# Mutating a minibinder against an archaeal methyltransferase domain protein

The target, a methyltransferase domain protein from Archaea: MSKSDPCNKYPITKYLINKIPSINKKSITVLDLGIGEGDFGAIIKKKVKKNIKLTGVEIWKPYKHPQWKFYDTIYFEDIRTFLKNNKKKYDCVLLIDIIEHFNKRDGTRILSEIIKKANVFVVISTPITPYPQRDYNGNPYEKHKYFWSDTSLRGMDFRRIFIKRVYTYSKNPKYAHLGIYVLEKVIK

The starting minibinder: MIVKVEVIRNGKKQIVELDINDNGIPRVLNLKGVLVYWMVEEDNKKELEILYKDGSEVIIPLK

Here is the predicted structure of the unmutated complex.
């Protein structure tokens, strides 16, 4: 159990570590959209005892980190371009702390595309209370462009997908609440 | 709204105080020893999970 991130990431990693091994396949494909320094790829490869084919997408090359070695493939491009040009499906799709960096139209399209590309589940996380952020560590792609509400995220296509929602509250009262949304595909 | 919930943690009774907003989202008022907490909502069931720095965990069913 990692202690390096005491607030927002623990529920996500707990879900991933428990859910991915339950997939009854010898080789499991995972798409990690906006990998940053590769923290989630490292956790998956270190903690999940399954053959994982891990694909990352990251536009900001200065995030390069030794943990990128855990990804079998990394595409250095905009998530929108990747999703438009890549027709492959993945068992698991991650969009962790990414969607708030796109305007409403683009974010809505990204969400629709990742739901179509996932065979088993999608994990989405984003602040669900107002939380201004400019550049972060000199990265202009970290600016917040659109605020997603819990109501709007709950309204997306509920009738056909089991949805697991996780609300996280930081112990610092100044931090935004994080919405963590898991969309598990209905088993026919 | 402030709610006091009795739980068993490390074999002892203790009180967890929650401030639950109009949307039903809880805030834990006493963070001493708390590492992180979150609410899980699944199939119309809500649970508050609190993970403490000592590794213990408390699960509180909500409405």
């Amino acid at each position: 159990m990692s202690k390096s991130d005491p607030c927002n990431k623990y529920p996500i990693t707990k879900y991933l570590i428990n859910k991915i091994p339950s997939i009854n396949k010898k080789s499991i494909t995972v798409l990690d959209l906006g990998i940053g320094e590769g923290d989630f790829g490292a956790i998956i490869k270190k903690k999940v005892k399954k053959n994982i084919k891990l694909t990352g997408v990251e536009i900001w090359k200065p995030y390069k980190h030794p943990q990128w070695k855990f990804y079998d493939t990394i595409y250095f491009e905009d998530i929108r371009t990747f999703l438009k040009n890549n027709k492959k499906k993945y068992d698991c799709v991650l969009l962790i702390d990414i969607i708030e960096h796109f305007n409403k139209r683009d974010g809505t399209r990204i969400l629709s595309e990742i739901i179509k590309k996932a065979n088993v589940f999608v994990v989405i996380s984003t602040p669900i209370t107002p939380y201004p952020q400019r550049d972060y560590n000199g990265n202009p792609y970290e600016k917040h462009k659109y605020f997603w509400s819990d109501t709007s995220l709950r309204g997306m296509d509920f009738r056909r997908i089991f949805i697991k929602r996780v609300y996280t509250y930081s112990k610092n009262p100044k931090y935004a609440h994080l919405g963590i949304y898991v969309l598990e595909k209905v088993i026919k | 709204m402030i709610v006091k919930v009795e739980v068993i943690r490390n074999g002892k009774k203790q009180i967890v105080e929650l401030d639950i907003n109009d949307n039903g989202i809880p805030r834990v008022l006493n963070l001493k020893g708390v590492l992180v907490y979150w609410m899980v909502e699944e199939d119309n069931k809500k649970e508050l999970e609190i993970l403490y720095k000592d590794g213990s965990e408390v699960i509180i069913p909500l409405k």

Every structure and binding outcome here is a computed prediction, and nothing has been measured.

## p.Asn21Asp/p.Asp22Glu/p.Glu41Ile

The starting binder has no reliable pose, so its contacts are unknown. What comes of making strand residue Asn21 acidic, lengthening loop residue Asp22 and making strand residue Glu41 hydrophobic? Predicted affinity falls. The placement stays uncertain, and the starting design remains the incumbent, the best so far.

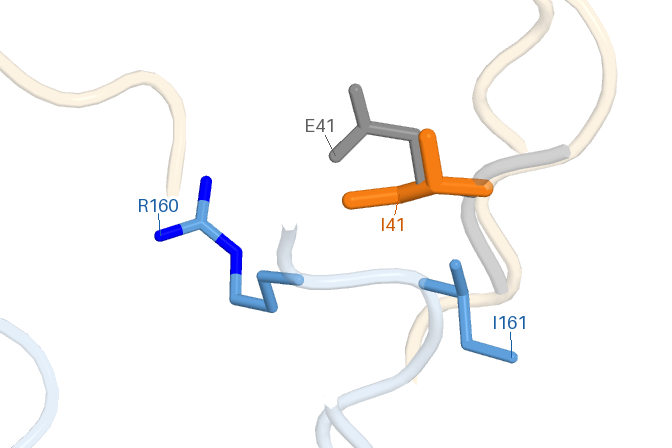
Position 41 of p.Glu41Ile near target Arg160 and Ile161, with the old binder overlaid on the new pose, the old side chain gray, the new orange and target residues blue. Here and below, any dashes link polar atoms that lie close in one sampled model; the text follows the consensus of the predictions, so the two can differ.

## p.Glu41Ser/p.Glu42Arg/p.Lys53Ser

What if the binder loses the charges at strand position 41 and loop position 53, and reverses the one at 42? This is a predicted loss too, with no trustworthy pose to explain it.

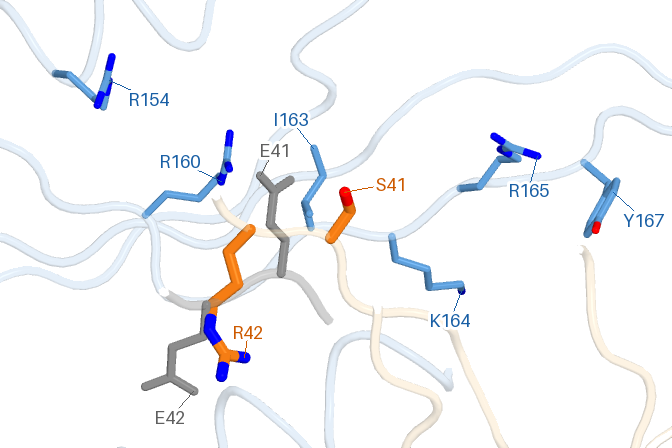
p.Glu41Ser/p.Glu42Arg near target Ile163, Lys164, Arg165 and Tyr167.

## p.Met39Tyr/p.Glu41Asp/p.Leu51Glu

How do an aromatic ring, a shorter acid and a new charge fare on the binder's fourth and fifth strands? Together they are expected to hurt. Docking is still unresolved, and the starting design stays.

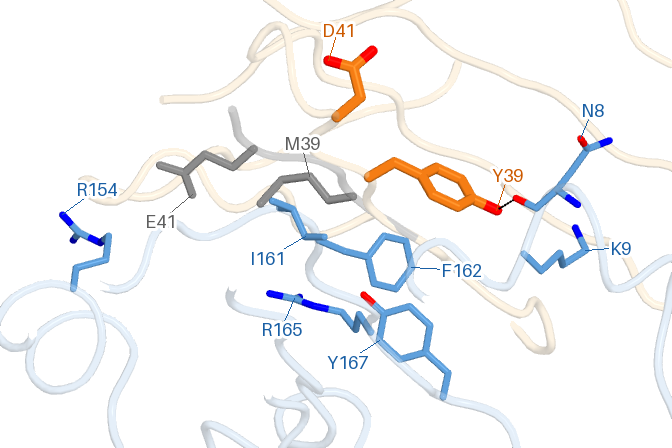
p.Met39Tyr/p.Glu41Asp near target Phe162, Arg165 and Tyr167.

## p.Asn23Leu

Does it matter if the binder's polar loop residue Asn23 becomes leucine? Predicted affinity rises, making this variant the incumbent. The binder now adopts a defined pose, yet Leu23 has no consistent contact with the target. The effect may be indirect, perhaps through the loop's shape.

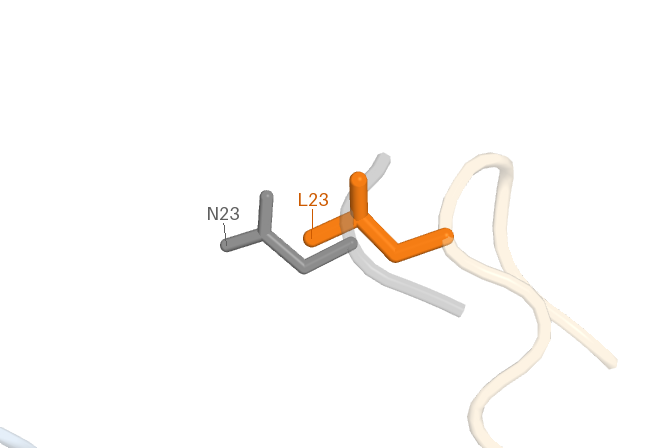
p.Asn23Leu, with no target residue near enough to draw.

## p.Asn21Asp

Binder Asn21 makes no lasting contact with the target. What does aspartate do here on its own? It is expected to reduce affinity and is dropped. The pose becomes uncertain again, for reasons the contacts do not reveal.

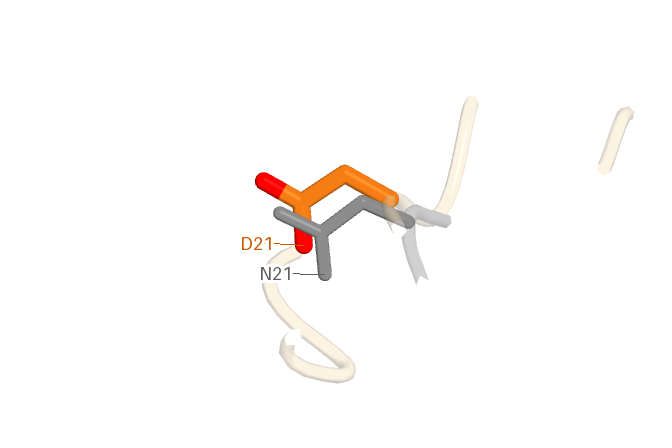
p.Asn21Asp overlaid on the earlier pose, with no target residue nearby.

## p.Arg27Lys/p.Asp43Ser/p.Leu51Ile

Binder Arg27, Asp43 and Leu51 rest against target Tyr169, Phe162 and Tyr10, respectively. What follows from modest substitutions at all three? The variant is inferior by the score and is set aside. It has no dependable pose, and any of the three mutations could be responsible.

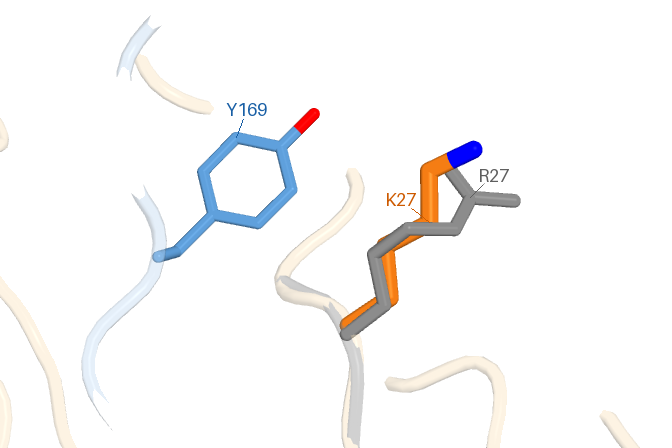
p.Arg27Lys beside target Tyr169, overlaid on the earlier pose.

## p.Trp38Leu

Trp38, on the binder's fourth strand, lies against target Tyr10, Pro11 and Val166. How does leucine compare? Predicted affinity falls sharply, so tryptophan stays. The variant no longer docks convincingly, probably because leucine is too small to span the target's helix and strand as the indole ring does.

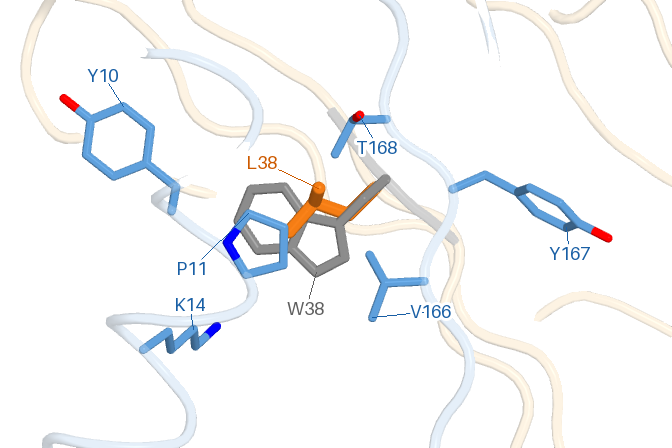
p.Trp38Leu overlaid on the earlier pose, near target Tyr10, Pro11 and Val166.

## p.Ile25His

Ile25, on the binder's third strand, touches target Tyr167. What does histidine make of this spot? The result is a large predicted gain and a new incumbent.

His25 lies against both target Tyr167 and Tyr169 and hydrogen bonds to the latter. Binder Pro26 now meets Tyr169 too, while binder Leu31 touches target Lys171 and binder Val34 forms a backbone hydrogen bond to it. A compact polar ring seems to suit the tyrosines, which offer both flat faces and hydroxyl groups.

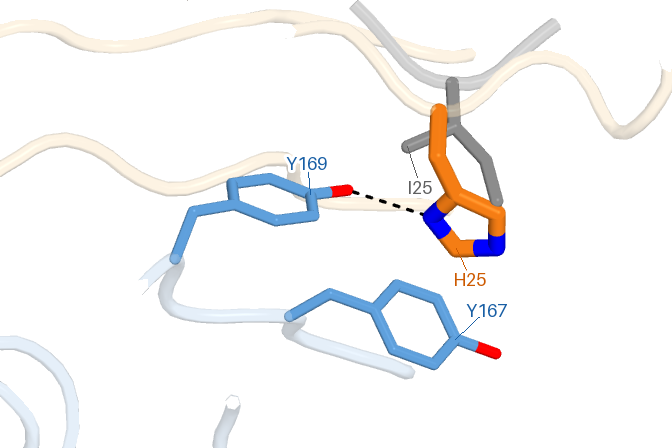
p.Ile25His beside target Tyr167 and Tyr169.

## p.His25Phe/p.Asp43Asn/p.Lys46Arg

Binder His25 engages the two target tyrosines, Asp43 now only grazes target Phe162, and Lys46 has no stable partner. What happens with phenylalanine, asparagine and arginine in their places? Predicted affinity falls steeply, and the incumbent holds. No clear pose remains. Phenylalanine cannot make histidine's hydrogen bond, a plausible cause, though the other mutations may contribute.

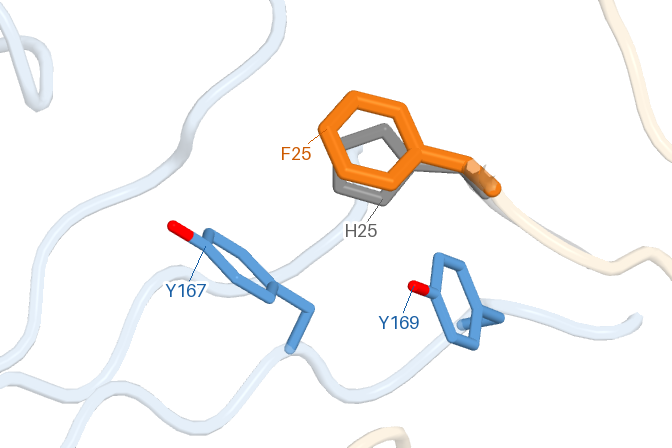
p.His25Phe overlaid on the earlier pose, beside target Tyr167 and Tyr169.

## p.Glu47Arg

Glu47, on the binder's fifth strand, has no regular target contact. What does reversing its charge do? It is expected to hurt, and the variant is not kept. Arg47 sits near target Lys164, so repulsion between positive charges is a likely reason.

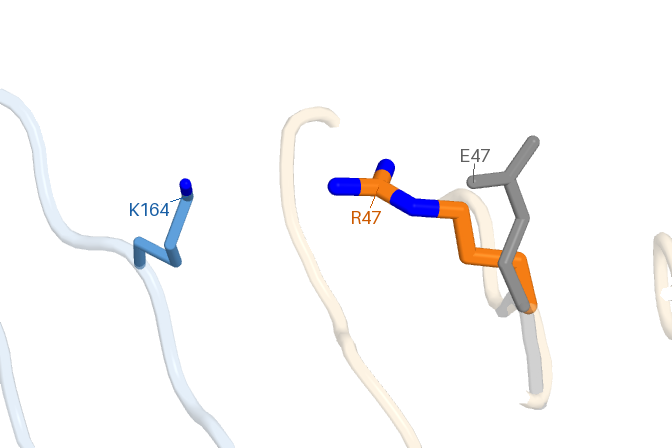
p.Glu47Arg near target Lys164.

## p.Glu41Ile/p.Asp43Arg/p.Glu47Arg

Binder Glu41 pairs its backbone with target Arg165, Asp43 brushes target Phe162, and Glu47 has no steady partner. What if all three acids go? The combination is expected to enhance affinity and becomes the incumbent.

Ile41 keeps the backbone bond and adds contact with target Tyr167, while Arg43 settles against Phe162. Arg47 is still near target Lys164. Since it was a predicted loss alone, the benefit probably comes from better packing on the aromatic rings by Ile41, Arg43 or both.

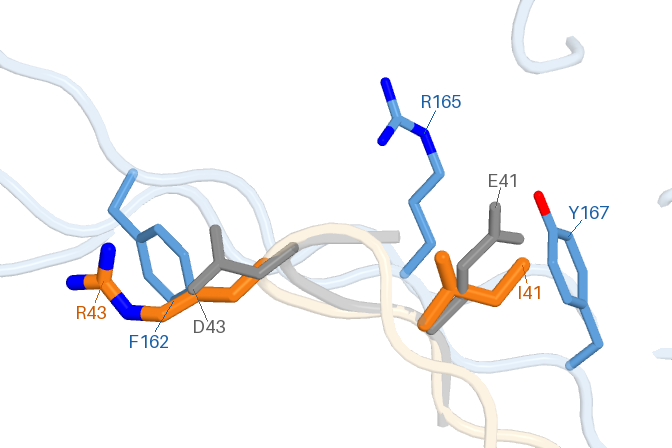
p.Glu41Ile/p.Asp43Arg with target Phe162, Arg165 and Tyr167.

## p.Tyr37Met

Binder Tyr37 meets target Tyr169 through both backbone hydrogen bonding and packing. How does methionine serve here? It brings a large predicted loss, so tyrosine stays. Met37 retains both interactions, leaving the result unexplained by contacts alone. A rigid ring may simply fit Tyr169 better than a flexible chain.

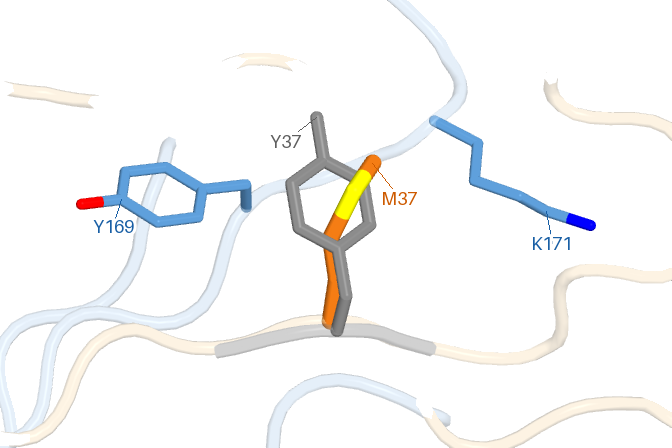
p.Tyr37Met beside target Tyr169 and Lys171.

## p.His25Arg

Binder His25 touches both target tyrosines and hydrogen bonds to Tyr169. What about arginine, another hydrogen bond donor? It is expected to reduce affinity greatly and is discarded. Arg25 only skims target Ile128 and Tyr169, losing the hydrogen bond and the Tyr167 contact. The site appears to need histidine's shape as well as its polarity.

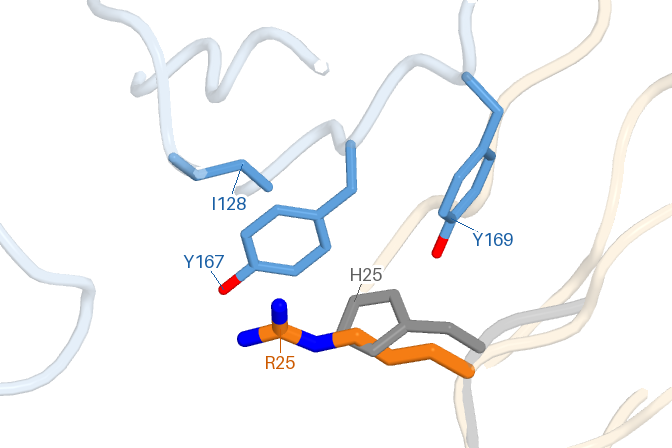
p.His25Arg with target Ile128, Tyr167 and Tyr169.

## p.Met39Ile/p.Glu49Asp/p.Leu51Lys

Binder Met39 pairs its backbone with target Tyr167 and lies against both Tyr167 and Tyr169. Binder Glu49 forms a salt bridge with target Lys14, and Leu51 contacts target Tyr10. How do a branched side chain, a shorter acid and a lysine perform? The variant is far inferior by the score, leaving the incumbent in place.

Ile39 and Lys51 keep their predecessors' contacts, but Asp49 loses the salt bridge, presumably for lack of reach. Binder His25 and Pro26 also stop packing against target Tyr169. No single mutation can be blamed.

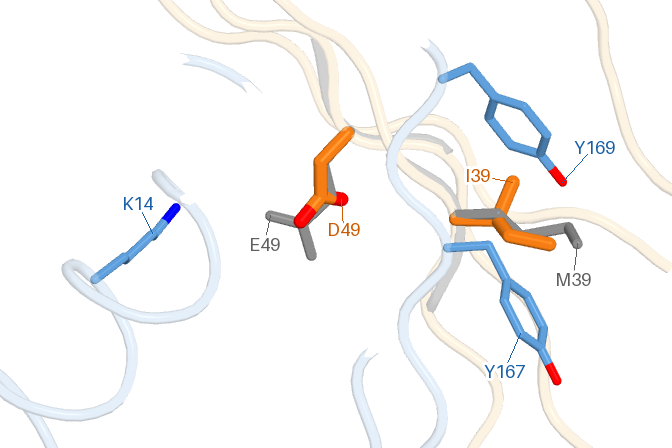
p.Met39Ile/p.Glu49Asp with target Lys14, Tyr167 and Tyr169.

## p.Leu31Phe

Leu31, in a binder loop, leans on target Lys171. What does a larger hydrophobic residue do? Predicted affinity falls a long way, and leucine is retained. The pose becomes unreliable, possibly because the ring crowds the loop or the lysine.

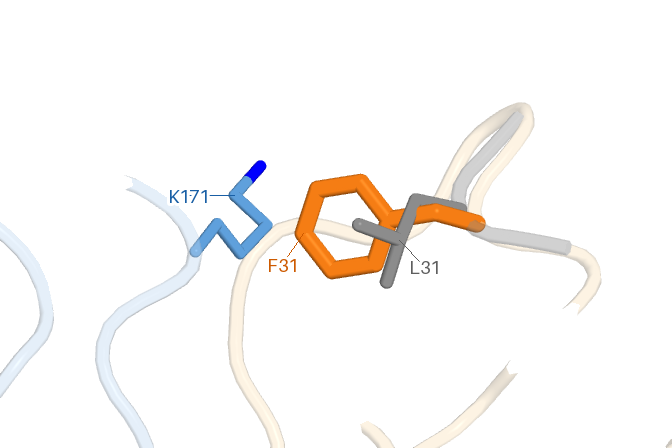
p.Leu31Phe overlaid on the earlier pose, beside target Lys171.

## p.Ile41Gly/p.Leu51Pro/p.Glu57Val

Binder Ile41 engages target Arg165 and Tyr167, Leu51 touches target Tyr10, and Glu57 forms a salt bridge with target Lys14. How do glycine, proline and valine fare at these strand positions? They give a large predicted loss and are not kept. No credible pose survives. Glycine and proline tend to destabilize strands, and valine cannot form a salt bridge, so all three are suspects.

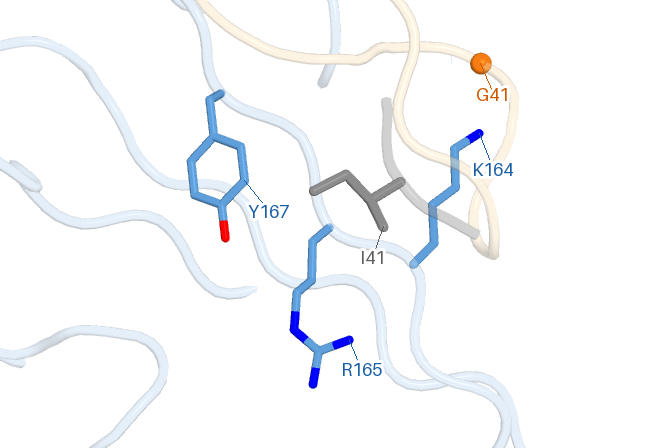
p.Ile41Gly overlaid on the earlier pose, near target Lys164, Arg165 and Tyr167.

## The final design and what the target wants

The best design carries p.Asn23Leu/p.Ile25His/p.Glu41Ile/p.Asp43Arg/p.Glu47Arg. Its predicted affinity is far above the starting design's, and its interface is modelled with confidence.

Its sequence: MIVKVEVIRNGKKQIVELDINDLGHPRVLNLKGVLVYWMVIERNKKRLEILYKDGSEVIIPLK

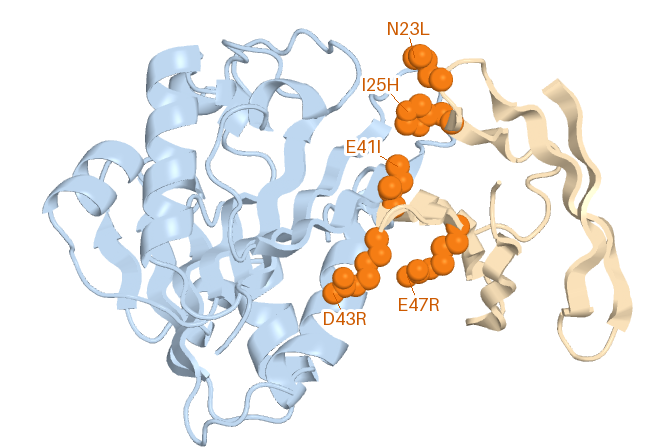
The final complex, with the target pale blue, the binder pale orange and side chains that differ from the start as orange spheres.

The predictions favor a binder that lays a strand alongside the target's, with backbone hydrogen bonds from binder positions 37, 39 and 41 to target Tyr169, Tyr167 and Arg165. Single mutations support histidine at binder position 25 and tyrosine at 37 against the target's tyrosines, tryptophan at 38 across target Tyr10, Pro11 and Val166, and leucine at 31 against target Lys171. Leucine at 23 is also favored, apparently indirectly.

Evidence from combined mutations is less certain. It points to hydrophobic side chains at binder positions 39, 41 and 51, arginine at 43 against target Phe162, and glutamates at 49 and 57 to reach target Lys14.

The predictions argue against shrinking binder Trp38, enlarging Leu31, replacing His25 or Tyr37 with flexible chains, making position 21 acidic and, more tentatively, putting glycine or proline in the contacting strands. Positive charge near target Lys164 also looks unfavorable, even though the final design carries it at Arg47.